Antibody recognition of a charged and nonpolar site on NinB

The site on the NinB protein posed a mixed chemical problem: aromatic and aliphatic side chains lay among acidic helices and a basic loop, so a binder had to cover nonpolar surface while accommodating charges of both signs. All structures and changes in binding described here came from computation, not experiment.

The target sequence was: MAERISLTLFEPVQAHKAIMTAWAHAKGWLVAGDQRLTLEIRPEKRSDAQNRRLWAMLADISAQVDWYGHKLTAEEWKDVFSASLKRTKVVPGLDGGFVVCGQSTSKMTKAEMCELQELMEAFGAERGVRFTAPEGWQ

The starting antibody Fv was: VH: EVQLVESGGGLVQPGGSLRLSCAASGFTLRFADMHWVRQAPGKGLEWVAKIRPLRNEKYYADSVKGRFTISADTSKNTAYLQMNSLRAEDTAVYYCSRIEMVELPPPIIYWGQGTLVTVSS VL: DIQMTQSPSSLSASVGDRVTITCRASQDIDNYLAWYQQKPGKAPKLLIYSASYLYSGVPSRFSGSRSGTDFTLTISSLQPEDFATYYCQQSYDDERYTFGQGTKVEIK

Folding the sequences together gives this model.
């Protein structure tokens, strides 16, 4: 079994629960097989945190913004914002929504992701969006 | 709420210069596309210039290219139109305007109230 | 430049009339066309975007359509508040917008 578990630790009570969850999985793997496991505790990488914050913001926009009578998904909002940064033309969608021609976040540079986040903050502020903390902080 | 307030209009002689300001509130100028549109007395609308401050991209109508300069100061949330070598045909009400921040294709949605520029001897 | 030719330049109509205004682009602009209404002493306001989509808060008596490079604004039943000047505008060339010359709709 080549599965990898990655959990964020950010508060002692939460961290204890997360470590116990990781232990339950590790115990199962050690009992089941002949594989050796590595446990890594390290500072969170900026790219992981940035991407998690980005998608939390997209979820908030998706939940709170009615776009000309349409509710867009977080993925559709990501495509709208990324297309706006690159000035890619967007066409209206077939189901009364928008056809979205965006960019995958996995292909964006760190600078481009920062700009995307800044655009989303500016758009959200204009429309009164309340941004929540990234998933894993609650 | 989005607001655009133009200022700096007035009477100027042919060949003179004038600087228009567009004070913006309710949004972040850096990501907006800001436009100037003018209307001569009793005439139709004429698009003049556009700036997107994010990349400092500037575009002009042929009628003003080389004479007018659009700019933005994102720290003051203000756009500008520097008008040089003014001619009588530049006499118009000048509107500051903005497209939707993420709308593509971008219609002009937000308009200021306009500022009058009169070029006359 | 993409030229936008509006017709008629003016028209007279009565309340309740069906009014049709046409705008022709000098080249293919896909659906990148908007319609604006302007009353004397006021800034223009958006009615229609992407050739046929009604902007938020605009009455349903307004509609837009496209046939090739010909675009039409229709007011199905003219109301007293609709006496204004109407402009089309292309955004296909986002480096250089252009407006039609306008159509004044006057009370008969």
């Amino acid at each position: 079994m080549a599965e990898r578990i990655s959990l964020t630790l950010f508060e002692p009570v939460q961290a204890h629960k997360a470590i116990m969850t990781a232990w339950a999985h590790a115990k199962g793997w050690l009992v089941a097989g002949d594989q050796r496991l590595t446990l890594e505790i390290r500072p969170e990488k900026r790219s992981d945190a940035q991407n998690r914050r980005l998608w939390a913001m997209l979820a908030d926009i998706s939940a709170q913004v009615d776009w000309y009578g349409h509710k867009l998904t977080a993925e559709e909002w990501k495509d709208v914002f990324s297309a706006s940064l690159k000035r890619t033309k967007v066409v209206p969608g077939l189901d009364g929504g928008f056809v979205v021609c965006g960019q995958s976040t996995s292909k964006m540079t760190k600078a481009e992701m920062c700009e995307l986040q800044e655009l989303m903050e500016a758009f959200g502020a204009e429309r009164g969006v309340r941004f929540t903390a990234p998933e894993g902080w609650q | 709420e989005v607001q655009l307030v133009e200022s700096g209009g007035g009477l100027v002689q042919p060949g003179g210069s004038l600087r228009l300001s567009c004070a913006a509130s309710g949004f972040t100028l850096r990501f907006a596309d800001m436009h100037w549109v003018r209307q001569a007395p009793g005439k139709g609308l004429e698009w003049v210039a556009k700036i997107r401050p994010l990349r400092n991209e500037k575009y002009y109508a042929d009628s003003v290219k080389g004479r007018f300069t659009i700019s933005a100061d994102t720290s003051k949330n203000t756009a500008y139109l520097q008008m040089n070598s003014l001619r009588a045909e530049d006499t118009a009400v000048y509107y500051c305007s903005r497209i939707e921040m993420v709308e593509l294709p971008p219609p002009i949605i937000y308009w200021g109230q306009g500022t009058l520029v009169t070029v006359s001897s | 430049d993409i030229q936008m030719t509006q017709s008629p330049s003016s028209l007279s109509a009565s309340v309740g009339d069906r009014v049709t205004i046409t705008c022709r682009a000098s080249q293919d602009i896909d659906n990148y066309l908007a319609w604006y209404q302007q009353k004397p002493g006021k800034a223009p306001k958006l009615l229609i975007y992407s050739a046929s989509y009604l902007y938020s808060g605009v009455p349903s008596r307004f509609s837009g359509s496209r046939s090739g490079t010909d675009f039409t604004l229709t007011i199905s039943s003219l109301q007293p508040e609709d006496f204004a000047t109407y402009y089309c505008q292309q955004s296909y060339d986002d480096e250089r917008y252009t407006f039609g010359q306008g159509t004044k709709v006057e009370i008969k």

Numbering ran sequentially along each chain rather than by an antibody scheme. Initially, heavy-chain Phe31 and Met101 lay against target Leu119 and Ala122, and heavy-chain Val102 met target Trp67, Val80, Phe81 and Phe123. Each mutant was made from, and compared with, the best design so far, called the incumbent.

The first mutant combined heavy-chain p.Ile99Gly + light-chain p.Tyr32Gly. The isoleucine had no steady target contact, and the tyrosine grazed target Lys89, Val90 and Val91. The modelled interaction was essentially unchanged, so the starting design stayed. Neither glycine engaged NinB, suggesting that the old side chains contributed little or that new contacts elsewhere compensated.

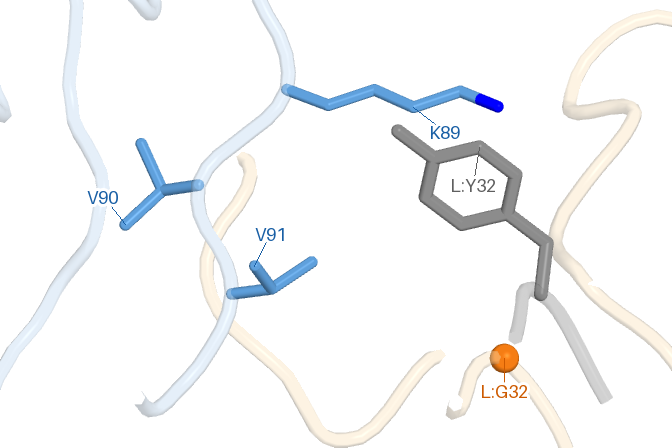
Light-chain p.Tyr32Gly is shown near target Lys89, Val90 and Val91, with the old residue gray, the new orange and the target blue. Dashes in these pictures mark polar contacts in a single prediction; the text follows the consensus of the predictions, so the two can differ.

Heavy-chain p.Thr28Glu + light-chain p.Tyr32Lys replaced the same tyrosine and a threonine that brushed target Ala122. The modelled interface deteriorated sharply, and no reliable pose emerged. Repulsion was plausible, since each new charge was introduced near target residues of the same sign.

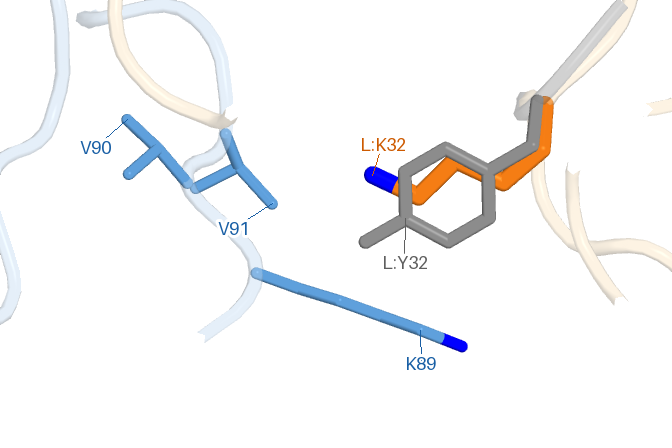
Light-chain p.Tyr32Lys is overlaid on the earlier pose beside target Lys89, Val90 and Val91.

Heavy-chain p.Glu103Met + p.Leu104Pro altered CDR-H3, where the glutamate lacked a steady partner and the leucine rested on target Val90. The modelled interaction got stronger, and this mutant became the incumbent. Pro104 lay against target Trp67, which Met103 also grazed. Proline rings suit aromatic faces and stiffen loops, although removing an unpaired charge may also have helped.

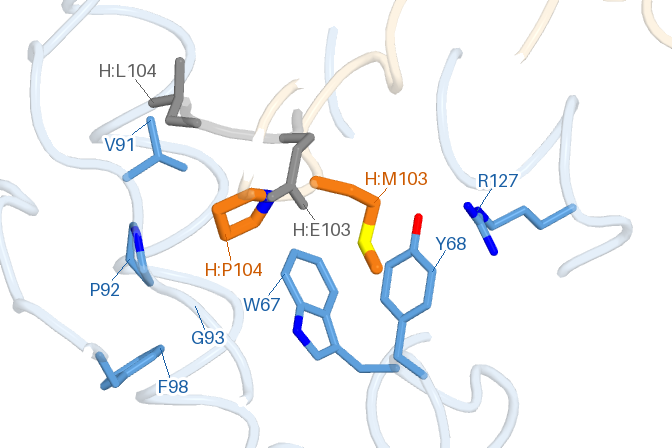
Heavy-chain p.Glu103Met + p.Leu104Pro is shown with target residues including Trp67, Tyr68 and Phe98.

Next came heavy-chain p.Leu54Tyr + p.Glu57His + light-chain p.Tyr92Arg. The old residues respectively touched target Glu115, paired with Arg87 and skimmed Lys89. The mutant was equivalent by the score and was set aside. Heavy-chain Tyr54 reached target Leu85 and hydrogen-bonded to Glu115, perhaps offsetting the lost salt bridge.

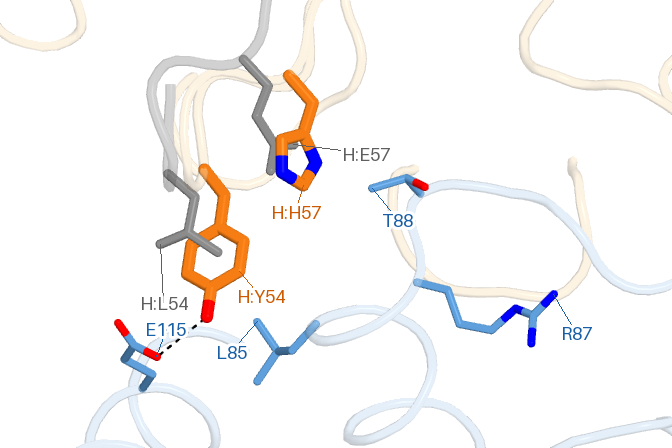
Heavy-chain p.Leu54Tyr + p.Glu57His appears beside target Leu85, Arg87 and Glu115.

In heavy-chain p.Arg98Met + light-chain p.Tyr92Ile, the arginine had formed a salt bridge with target Glu126, while the tyrosine had skimmed Lys89. The modelled interaction got weaker. Neither replacement held a target contact, and the missing ion pair seemed the likelier cause.

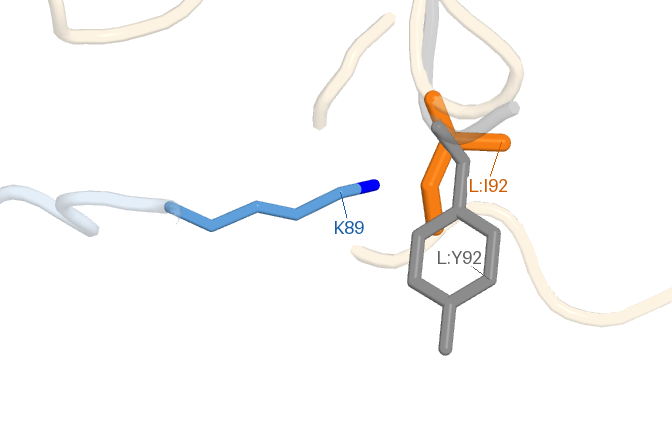
Light-chain p.Tyr92Ile appears beside target Lys89.

Heavy-chain p.Arg98Ser + p.Met101Ile + light-chain p.Asn31Tyr changed the partners of target Glu126, Leu119 and Asp95, respectively. The result was inferior by the score. In a shifted pose, the isoleucine kept the Leu119 contact and the tyrosine met target Pro92. Serine made no contact, and heavy-chain Arg30 lost its bridge to target Glu115, losses that possibly outweighed gains elsewhere.

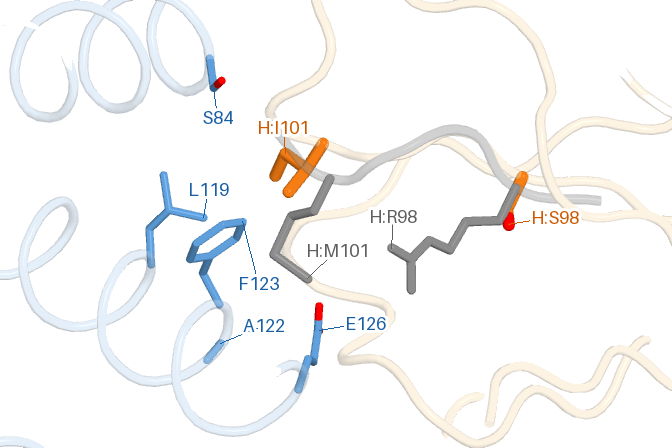
Heavy-chain p.Arg98Ser + p.Met101Ile is drawn with target Ser84, Leu119 and Glu126.

Heavy-chain p.Arg52Trp + p.Asn56Asp changed a CDR-H2 arginine lying against target Arg87 and an asparagine without steady contacts. The modelled interface improved, and both mutations were carried forward. Trp52 covered target Leu85 and Arg87, heavy-chain Asp33 regained a salt bridge to Arg87, and the new aspartate remained unengaged. Exchanging a repelling cation for an aromatic ring probably suited Arg87, though this mutation was never tested alone.

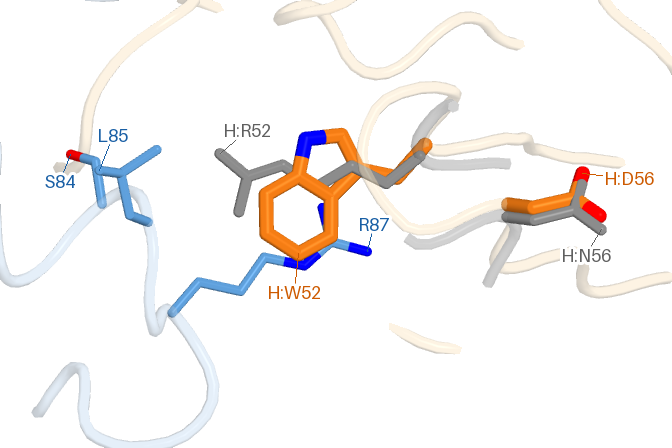
Heavy-chain p.Arg52Trp + p.Asn56Asp is drawn with target Ser84, Leu85 and Arg87.

In CDR-H1, heavy-chain p.Phe27Tyr + p.Ala32Ser added hydroxyls to a ring touching target Glu126 and an alanine with no target partner. The modelled interaction held level, leaving the incumbent in place. The contacts were unchanged, and neither hydroxyl found a hydrogen bond to NinB.

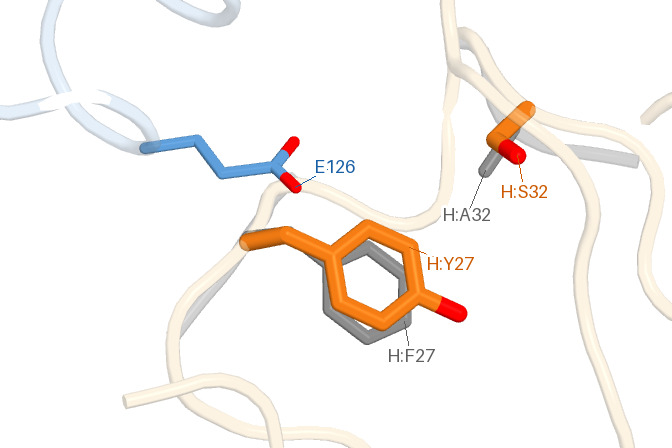
Heavy-chain p.Phe27Tyr + p.Ala32Ser is shown with target Glu126.

Heavy-chain p.Phe31Ile + light-chain p.Asn31His replaced a ring seated on target Glu118, Leu119 and Ala122, and an asparagine by then out of contact. The modelled interface deteriorated. Isoleucine touched the same residues and histidine reached target Val91 and Pro92, while heavy-chain Glu100 left target Trp67. The contacts gave no clear explanation, though the broad ring may have covered the helix better.

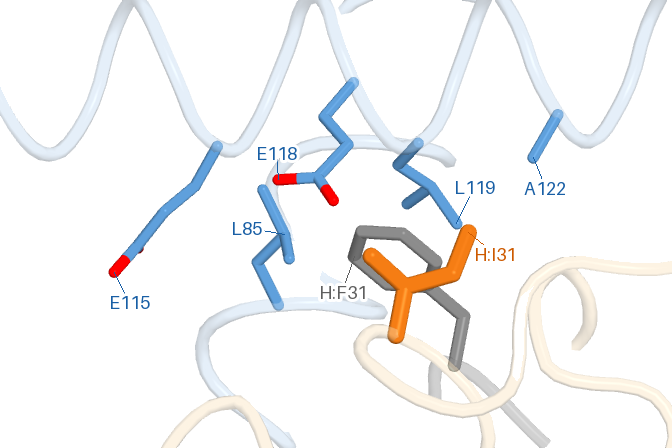
Heavy-chain p.Phe31Ile appears with target Glu118, Leu119 and Ala122.

Heavy-chain p.Phe27Tyr + p.Ala32Ser + p.Ile99Val revisited the ring on target Glu126 along with two noncontacting positions. By the score it roughly matched the incumbent, which stayed. Tyr27 kept that contact, and neither Ser32 nor Val99 engaged the target.

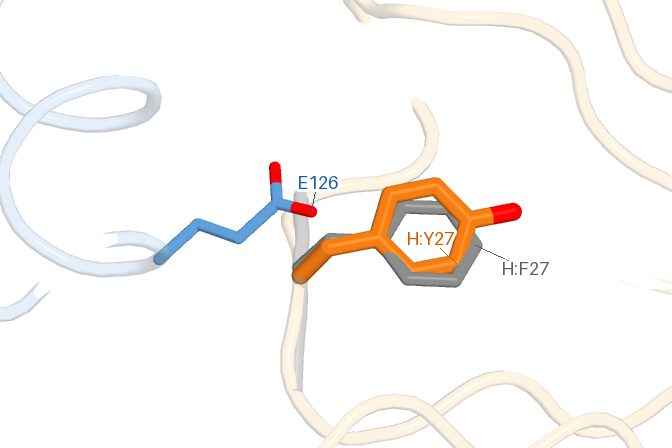
Heavy-chain p.Phe27Tyr appears beside target Glu126.

Heavy-chain p.Phe27Leu + p.Arg55Asn changed the same ring and an arginine that paired with target Glu115 and hydrogen-bonded to the Leu85 backbone. A weaker modelled interaction followed. Leucine still touched target Glu126, but asparagine made neither of the arginine's contacts. That loss probably mattered, even though heavy-chain Arg30 resumed pairing with target Glu115.

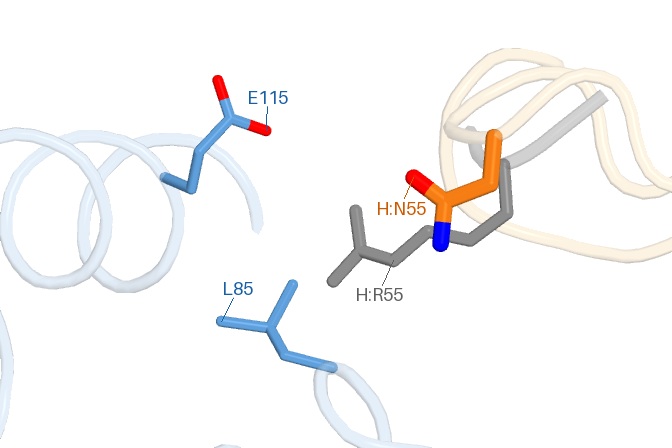
Heavy-chain p.Arg55Asn is shown with target Leu85 and Glu115.

With heavy-chain p.Arg98Leu + light-chain p.Tyr53Phe, the residues replaced were the ionic partner of target Glu126 and a tyrosine grazing target Gly96. This mutant was far inferior by the score and could not be placed with confidence. Leucine, like methionine and serine before it, offered the glutamate no countercharge, a possible common cause.

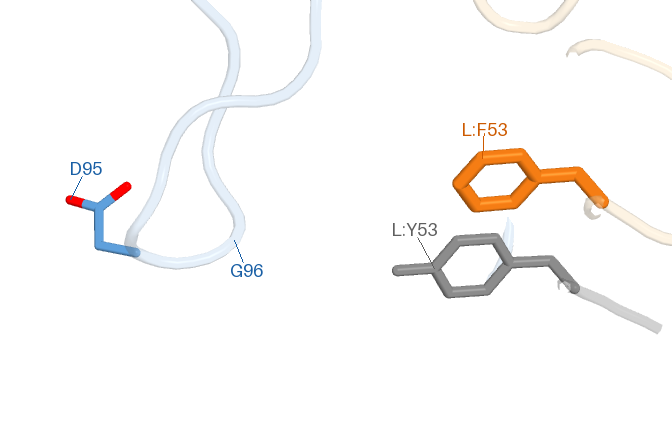
Light-chain p.Tyr53Phe is shown with target Asp95 and Gly96.

Heavy-chain p.Arg55Leu + p.Glu57Asp + p.Pro105Met altered the arginine holding target Glu115 and Leu85, a glutamate then unpaired, and a proline against target Pro92. The modelled interaction got much weaker. The aspartate paired with target Arg87, but leucine merely brushed that residue and methionine had no steady contact. Losing the arginine's bonds and loosening CDR-H3 may both have contributed.

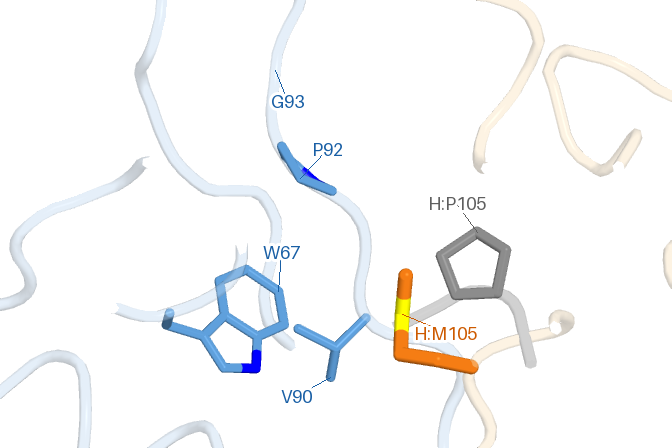
Heavy-chain p.Pro105Met is drawn with target Trp67, Val90 and Pro92.

In heavy-chain p.Lys50Gly + p.Leu54Phe + p.Ile109Leu, the lysine had sat near target Arg87, the leucine against Glu115 and the isoleucine at the edge of Tyr68. The modelled interface deteriorated. Repulsion was relieved and Phe54 reached target Leu85, but heavy-chain Met103 lost its packing and backbone hydrogen bond with target Ser84. The mutations may have disturbed support for the loops.

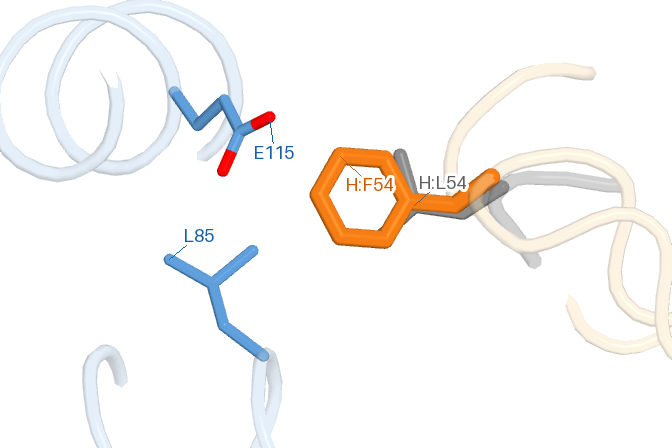
Heavy-chain p.Leu54Phe is drawn with target Leu85 and Glu115.

Heavy-chain p.Phe27Tyr + p.Leu29Ile + p.Ile99Val again changed the ring on target Glu126 and two residues without target contacts. It proved superior by the score and became the incumbent. The mutated positions gained no contacts, but heavy-chain Phe31 reached target Leu85, and heavy-chain Pro104 met target Val80 and traded packing on Trp67 for a backbone hydrogen bond. Since the other two mutations had been neutral alongside p.Ala32Ser, Ile29 may have adjusted the loops indirectly, although retaining Ala32 could also have mattered.

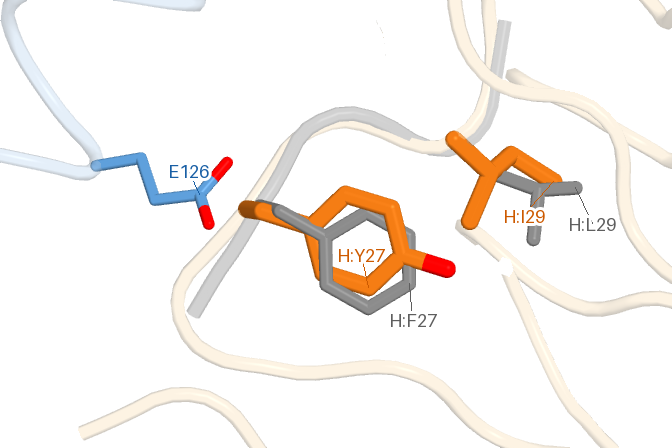
Heavy-chain p.Phe27Tyr + p.Leu29Ile appears with target Glu126.

Heavy-chain p.Tyr27Trp + p.Arg55Ile + p.Tyr110Asp replaced residues that respectively rested on target Glu126, paired with Glu115 and hydrogen-bonded to Tyr68. The modelled interface deteriorated greatly, leaving no trustworthy pose. The cause could not be isolated, but the result agreed with earlier replacements of heavy-chain Arg55.

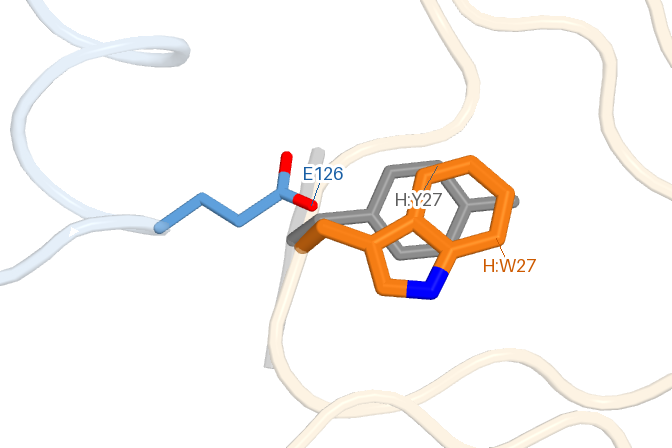
Heavy-chain p.Tyr27Trp appears with target Glu126.

The best design carried heavy-chain p.Phe27Tyr + p.Leu29Ile + p.Arg52Trp + p.Asn56Asp + p.Ile99Val + p.Glu103Met + p.Leu104Pro, with the light chain unchanged. It was far superior to the start by the score, and its interface was predicted with moderate confidence.

Its sequence was: VH: EVQLVESGGGLVQPGGSLRLSCAASGYTIRFADMHWVRQAPGKGLEWVAKIWPLRDEKYYADSVKGRFTISADTSKNTAYLQMNSLRAEDTAVYYCSRVEMVMPPPPIIYWGQGTLVTVSS VL: DIQMTQSPSSLSASVGDRVTITCRASQDIDNYLAWYQQKPGKAPKLLIYSASYLYSGVPSRFSGSRSGTDFTLTISSLQPEDFATYYCQQSYDDERYTFGQGTKVEIK

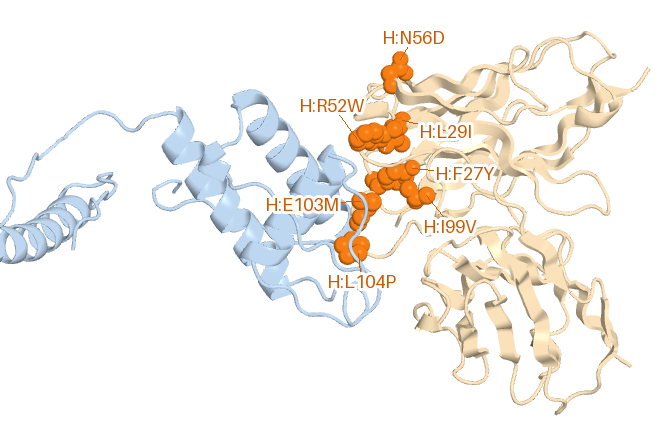
The final complex is shown with NinB pale blue, the antibody pale orange and the mutated side chains as orange spheres.

Overall, the predictions favored a nonpolar core bordered by paired charges. The core used aromatic heavy-chain Phe31 and nonpolar Met101 around target Leu119, with compact heavy-chain Val102, Pro104 and Pro105 around target Trp67. At the border they favored heavy-chain Arg55 and Arg98 opposite target Glu115 and Glu126, and aromatic heavy-chain Trp52 with acidic Asp33 beside target Arg87. They disfavored designs that neutralized either of those antibody arginines, shrank heavy-chain Phe31 or introduced charges near their own kind. Because every mutant combined several mutations, these positional preferences remained inferences.